Designing a minibinder against a bacterial family 28 glycosyl transferase domain

A methionine at the end of an exposed β-strand is the landmark of this site, on a bacterial protein containing a glycosyl transferase family 28 C-terminal domain. A 68-residue minibinder pairs its second strand with that edge and lays its helix against the target's C-terminal helix. All structures and changes in binding described here are computational predictions, unconfirmed by measurement.

Target sequence: MPQYQSTLDFVAGDLTLVMDTPSILGITPEELKDYRPAHPKYFHKTPKYRYGGACYAQLPGEVPEQVSKHFDTSGTKLYCAMGVSGSPEVLRSMINIVRDLDLRALIVTTTILDEGNNDSSGQVLIQPHVPAHLVNPMADFAITHGGAGTVQTAIHSGTPIVGIPMHQEQAGNVARVRKRGAGLMLWKSELTRNNLAASLETLISNDSYRENMQQLKSEQDQIDGAAVAAREIVNFLSASHD

Starting binder sequence: DEDFEINVYLFPYDEDDEDDVFFIISVRKFKKVPDSERLVERIRRLIRRRRRRAAREYAERMRRRRRQ

Co-folded model of the target and the binder:
């Protein structure tokens, strides 16, 4: 719980819904239910905290034709997204390693590279933005920093991960995917050609990672987070009409 | 005549965290219990709106960075 305390205090309402899952966030439902903000005197009643489950924005859009063509091939396909919080140095290192390994990949750069980031070599396609919920499932494996939204999308896509976390929250998410046998972790200090190649070979040669991620996907997708949130809000407001 | 207030937050919140967050829904109680089916759609709209706002804020930060 400690890594989330300042956020849980800042966003607190009379009811506060965390739109993720206990298995990935690492906070049990009981720990969340029992959480109390540091300054309870600012609330009329004891603030309540509940899980809503994963919830996706799924912004409208289509897969760009060049992405579809890039992935319309045999062999292993990678989706690489390091989020907006990734360091330019880590992203450049990862791009260079993926090119050096001659792997078919789409790399989403979002913010970080200065210029000339579209590679015309044919194996690596670089894009600033894609509709991740549509593109991630086109790949066999994903490389990610482990941001909560990116992990939720990878699980929803059924795509095992190699996680390269930049900070402790991301490391926690990746560790819990790894605990479920659905991914691997490389700390950024361990990001080398040999280590990334070994991680990918492990994912490629063992069907269990895909099978375990499909199980995670099934568990997460059974919960409609918006519907759970609506039910929790109605229950909360109804109980407080005394 | 307010029913209730719903705010949607991103976590972690900072200027660079557009796509690597989860949502937190914070509710302040008012007077009236809403219809749950309409509330599901309202929640989905609020989540999409917050995500679009995050994308706009990110694009603006990138334009400012290029000008420096």
């Amino acid at each position: 719980m400690p890594q989330y305390q300042s956020t849980l205090d800042f966003v607190a309402g009379d009811l506060t819904l965390v739109m993720d899952t206990p298995s990935i966030l690492g906070i049990t439902p009981e720990e969340l239910k029992d959480y109390r903000p540091a300054h309870p005197k600012y609330f009329h009643k004891t603030p309540k905290y509940r899980y809503g489950g994963a919830c996706y924005a799924q912004l409208p859009g289509e897969v760009p034709e060049q992405v579809s063509k890039h992935f319309d091939t045999s062999g292993t396909k990678l989706y690489c997204a390091m989020g907006v919080s990734g360091s330019p140095e880590v992203l450049r290192s990862m791009i260079n390693i993926v090119r050096d390994l001659d792997l078919r990949a789409l790399i989403v750069t979002t913010t970080i590279l200065d210029e000339g980031n579209n590679d015309s070599s044919g194996q690596v396609l670089i894009q600033p933005h894609v509709p991740a919920h549509l593109v991630n499932p086109m790949a066999d494996f994903a490389i990610t920093h482990g941001g909560a939204g990116t992990v939720q999308t990878a699980i929803h896509s059924g795509t095992p991960i190699v996680g390269i976390p930049m900070h402790q929250e991301q490391a926690g998410n990746v560790a819990r995917v790894r605990k479920r046998g659905a991914g691997l972790m490389l700390w950024k200090s361990e990001l080398t050609r040999n280590n990334l190649a070994a991680s990918l070979e492990t994912l490629i040669s063992n069907d269990s990672y895909r099978e375990n991620m499909q199980q995670l996907k099934s568990e997460q997708d059974q919960i409609d987070g918006a519907a759970v949130a609506a039910r929790e809000i109605v229950n909360f407001l109804s109980a407080s009409h005394d | 005549d307010e029913d209730f207030e719903i705010n949607v937050y991103l976590f972690p919140y900072d200027e660079d965290d557009e796509d690597d967050v989860f949502f937190i829904i914070s509710v302040r109680k008012f007077k009236k219990v809403p219809d749950s089916e309409r509330l599901v759609e309202r929640i989905r709209r609020l989540i999409r709106r917050r995500r679009r706002r995050a994308a706009r804020e990110y694009a603006e930060r990138m334009r400012r960075r290029r000008r420096q």

Each step modifies the current lead, the best design so far, and is compared with it. Residues belong to the binder unless marked as the target's.

Step 1. Introduce D16→Q and L39→I and you get a predicted decline in binding. In the current lead, loop residue D16 rests on target V84 and helix residue L39 on target A230 and I233. The variant cannot be placed with confidence, so its contacts offer no explanation. Both substitutions are dropped.

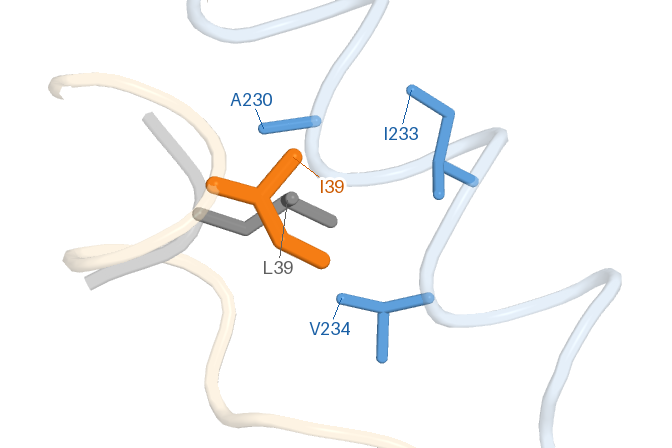
L39→I beside target A230, I233 and V234, with the old side chain gray, the new one orange and target residues blue. Dashes in these pictures mark polar contacts in a single prediction; the description keeps to bonds found in a majority of the models.

Step 2. Following D19→N and F23→Y, the complex shows greatly improved predicted binding and becomes the current lead. Strand residue 23 keeps its backbone pairing and packing with target M19, and now also reaches target C55 and A57. Loop residue 19 gives up a backbone hydrogen bond to target T150 and only grazes target L59 and V130. The binder shifts, bringing Y13 onto target D20 and L25. Broader aromatic packing may help, but neither substitution can be credited alone.

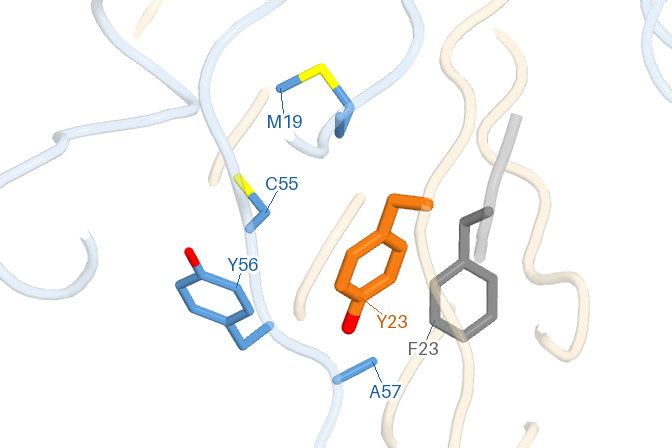
F23→Y with target M19, C55, Y56 and A57.

Step 3. In the E15→K variant, predicted binding is much weaker than in the current lead. Neither side chain at this loop position touches the target steadily, yet the binder shifts and Y13 leaves target D20 and L25. Reversing a charge in this acidic loop may alter its shape or electrostatics, though direct contacts do not explain the loss. E15 stays.

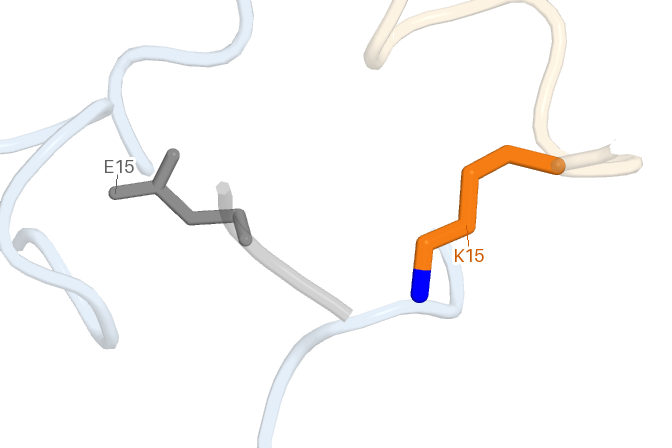
E15→K, with the old binder overlaid on the new pose and no target residue close enough to draw.

Step 4. Flag on F11→L and R28→H: a predicted affinity loss. On the first strand, leucine keeps target T7 and V11 but misses target F10, which the larger ring reached. On the second, histidine still meets target G13 but lacks arginine's hydrogen bond to the backbone of target A12. Shorter reach at either position could be responsible, and neither substitution is kept.

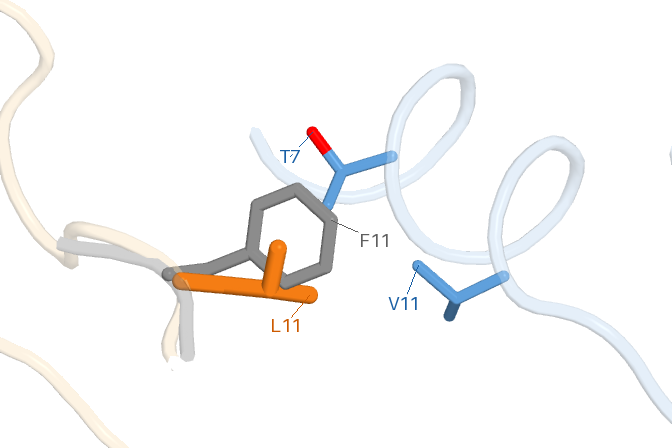
F11→L with target T7 and V11, the old binder overlaid on the new pose.

Step 5. Introduce F22→Y and K31→R and you get a steep decline in predicted binding. Strand residue F22 lies against target Y4, V18 and L25, whereas tyrosine retains only the last. Loop residue 31 keeps its backbone hydrogen bond to target H241. A hydroxyl that fits poorly in a largely nonpolar patch is the likelier cause, although it is not tested alone. The pair is discarded.

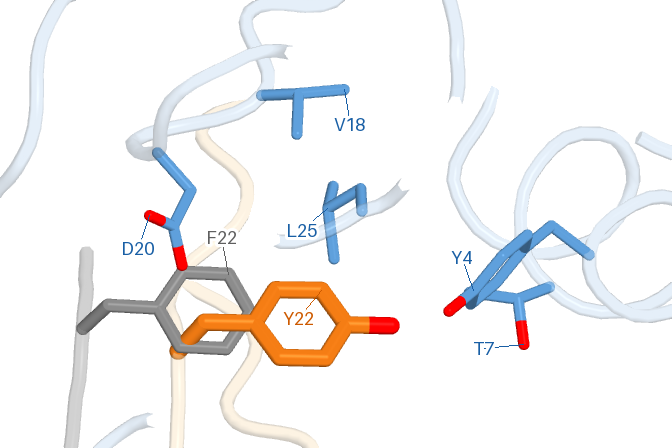
F22→Y among target Y4, T7, V18, D20 and L25.

Step 6. Following E15→Y and R28→Y, the complex shows impaired predicted binding. The binder adopts a different pose, with Y15 just brushing target H167 and Y28 losing arginine's contacts with target A12 and G13. Both positions have now featured in two setbacks, suggesting that their original side chains are useful. The current lead stands.

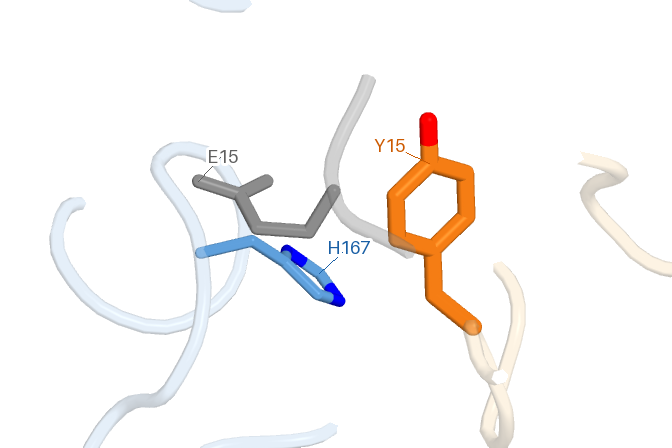
E15→Y near target H167, the old binder overlaid on the new pose.

Step 7. In the F30→Y variant, binding is predicted to be far weaker than in the current lead. Loop residue F30 leans on target L237, while tyrosine finds no stable contact, and R44 also slips off target A226. The only chemical difference is a hydroxyl, which is probably costly to accommodate beside leucine. F30 stays.

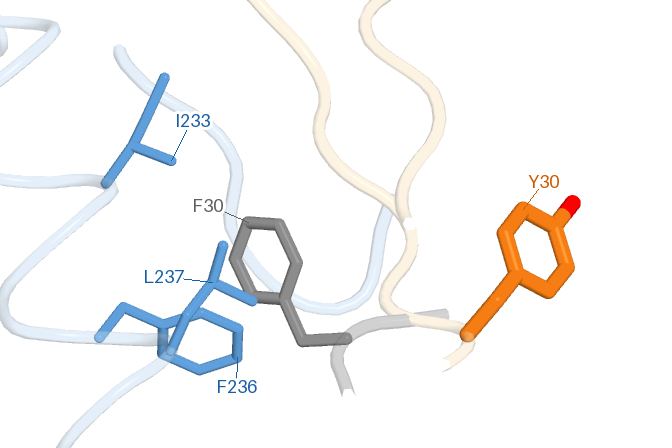
F30→Y with target I233, F236 and L237.

Step 8. Flag on R44→Y: a predicted affinity gain, making this the current lead. On the helix, arginine formed a salt bridge with target D224 and touched target A226. Tyrosine hydrogen-bonds to the same aspartate and lies across it and target A226 and A227. The binder also shifts, setting I6 on target I233 and giving K29 hydrogen bonds to the backbone of target F236 and A239. The gain could come from the ring or from this repositioning.

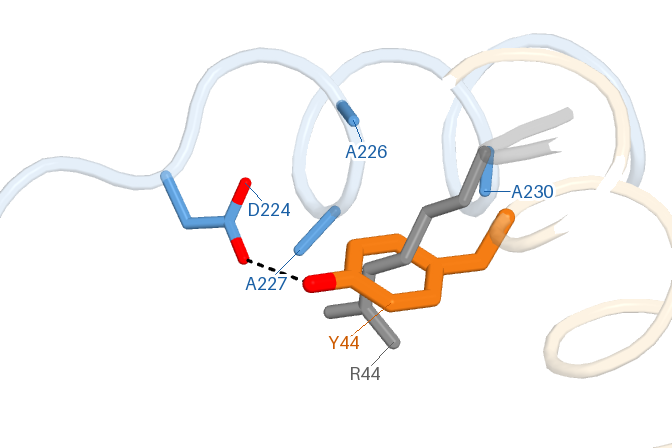
R44→Y with target D224, A226, A227 and A230, the old binder overlaid on the new pose.

Step 9. Introduce D20→S and R56→Y and you get essentially no shift in predicted binding. Loop residue 20 trades contact with target G149 and a hydrogen bond to target T153 for a backbone hydrogen bond with target A148. Helix residue 56 stays peripheral, skimming target L59 instead of target P60. The exchanges appear to balance, and neither is carried forward.

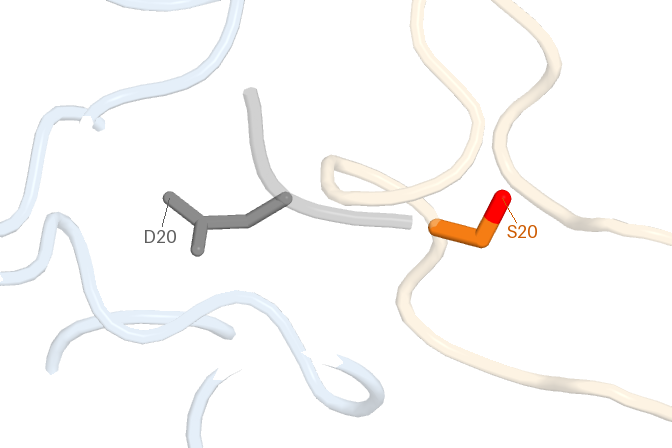
D20→S, with the old binder overlaid on the new pose and no target residue near enough to show.

Step 10. Following Y13→H, the complex shows about the same predicted binding. Loop residue Y13 hydrogen-bonds to target Y4 and D20 and touches target I24, L25, A148 and G149, while histidine holds none of these steadily. New helix contacts, V40 with target R231 and R51 with target A57, may compensate. Y13 is retained, but a residue with many contacts need not be essential.

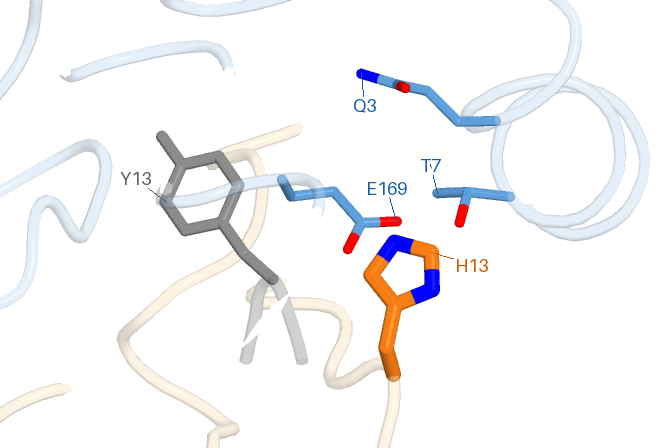
Y13→H with target Q3, T7 and E169, the old binder overlaid on the new pose.

Step 11. In the variant with F4→I and K29→L, predicted binding is much weaker than in the current lead. Strand residue 4 still contacts target L237. At the end of the second strand, leucine preserves the backbone bond to target D14, but loses lysine's salt bridge to target D242 and its hydrogen bonds to the backbone of target F236, L237 and A239. An amine suits the free carbonyls at a helix end, so its removal is a plausible cause, though I4 may contribute. Both are dropped.

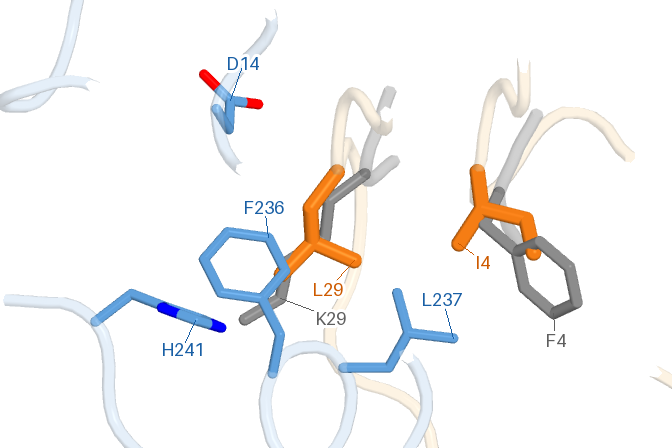
K29→L and F4→I with target D14, F236, L237 and H241, the old binder overlaid on the new pose.

Step 12. Flag on D14→P and D17→E: no appreciable change in predicted affinity. These loop aspartates only brush the target, D14 at target S85 and D17 at target G83 and T150. Their replacements make no lasting contact, so there was probably little to lose. The current lead is unchanged.

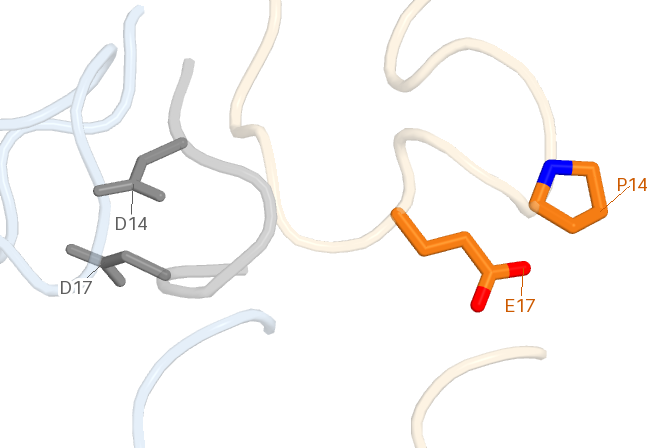
D17→E and D14→P, with the old binder overlaid on the new pose and no target residue within drawing range.

Step 13. Introduce Y44→A and you get roughly unchanged predicted binding. Alanine loses the hydrogen bond to target D224 and only lightly touches target A226, A227 and A230, but the binder shifts and R48 forms a salt bridge with that aspartate. The gain in step 8 may therefore owe more to removing arginine from position 44 than to adding a ring. Y44 remains.

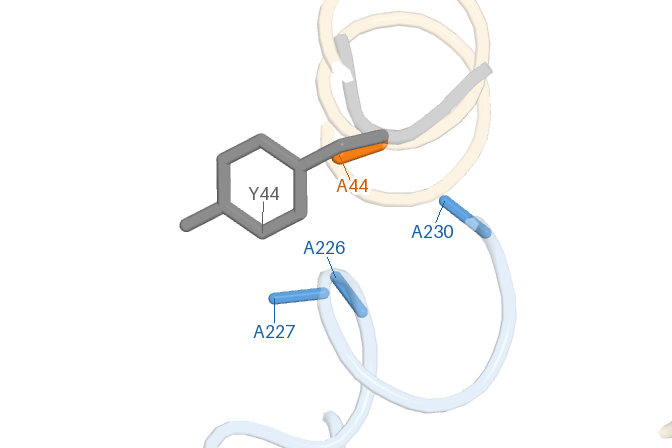
Y44→A with target A226, A227 and A230, the old binder overlaid on the new pose.

Step 14. Following Y23→F and V33→P, the complex shows improved predicted binding and becomes the current lead. Phenylalanine keeps the contacts with target M19, C55 and A57, so these do not require a hydroxyl. Proline, which has no backbone NH, packs against target L237 where valine made a backbone hydrogen bond, and it may stiffen the loop. I25 also regains packing with target L17. The two substitutions' contributions cannot be separated.

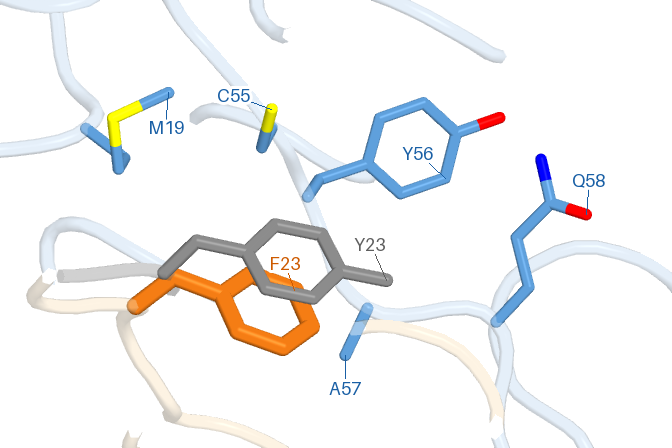
Y23→F with target M19, C55, Y56, A57 and Q58.

Step 15. In the variant with I24→L and K32→E, predicted binding is weaker than in the current lead. Leucine still meets target V11 and V18, though it favors a strand less than isoleucine does. Loop residue 32 loses its packing and hydrogen bond with target S238 and touches target S240 instead. A negative charge may suit this helix end poorly, but either substitution could be responsible, and neither is kept.

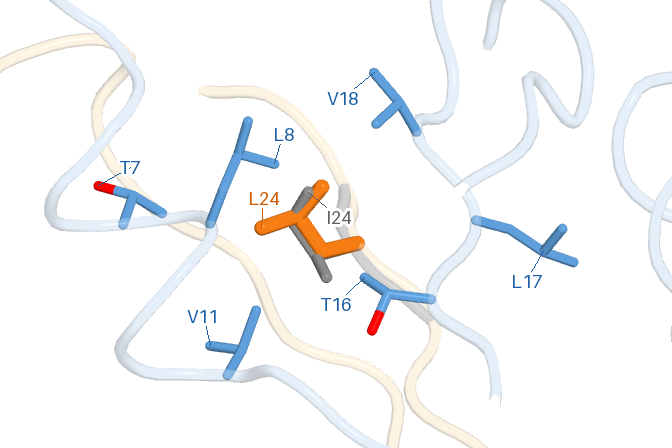
I24→L with target T7, L8, V11, T16, L17 and V18.

The best design overall comes from step 14. It carries D19→N, V33→P and R44→Y, with position 23 back to phenylalanine. It has a confidently modelled interface and is predicted to bind far better than the starting design.

Final binder sequence: DEDFEINVYLFPYDEDDENDVFFIISVRKFKKPPDSERLVERIYRLIRRRRRRAAREYAERMRRRRRQ

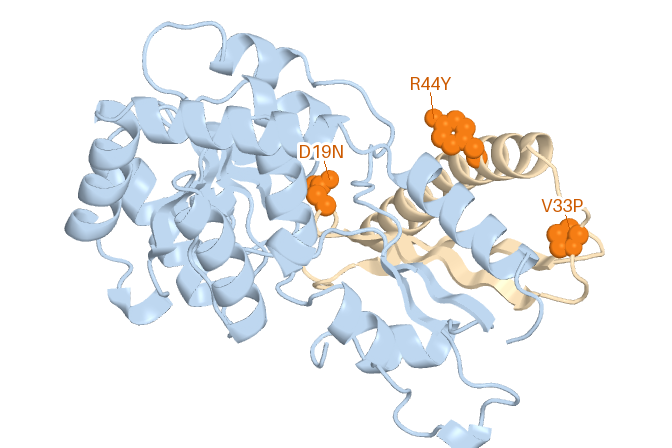
The final complex, with the target pale blue, the binder pale orange and side chains that differ from the start as orange spheres.

The predictions favor a binder whose strand pairs with the target's edge from D14 to M19 through positions 23, 25 and 27. That strand works with phenylalanine at 22, an aromatic ring at 23 over target M19, C55 and A57, and β-branched nonpolar residues at 24, 25 and 27. F11 covers target T7 and V11, while F4, I6, P33, I43 and I47 supply nonpolar packing along the target's C-terminal helix. Lysines at 29 and 32 suit the end of that helix, and tyrosine or alanine is preferred to arginine at 44. Positions 13, 14, 17, 20 and 56 appear tolerant.

The clearest things to avoid are lysine at 15 and tyrosine at 30. With less certainty, because these were tested in pairs, the predictions also disfavor a hydroxyl at 22, a smaller side chain at 11, and loss of the positive side chains at 28, 29 and 32.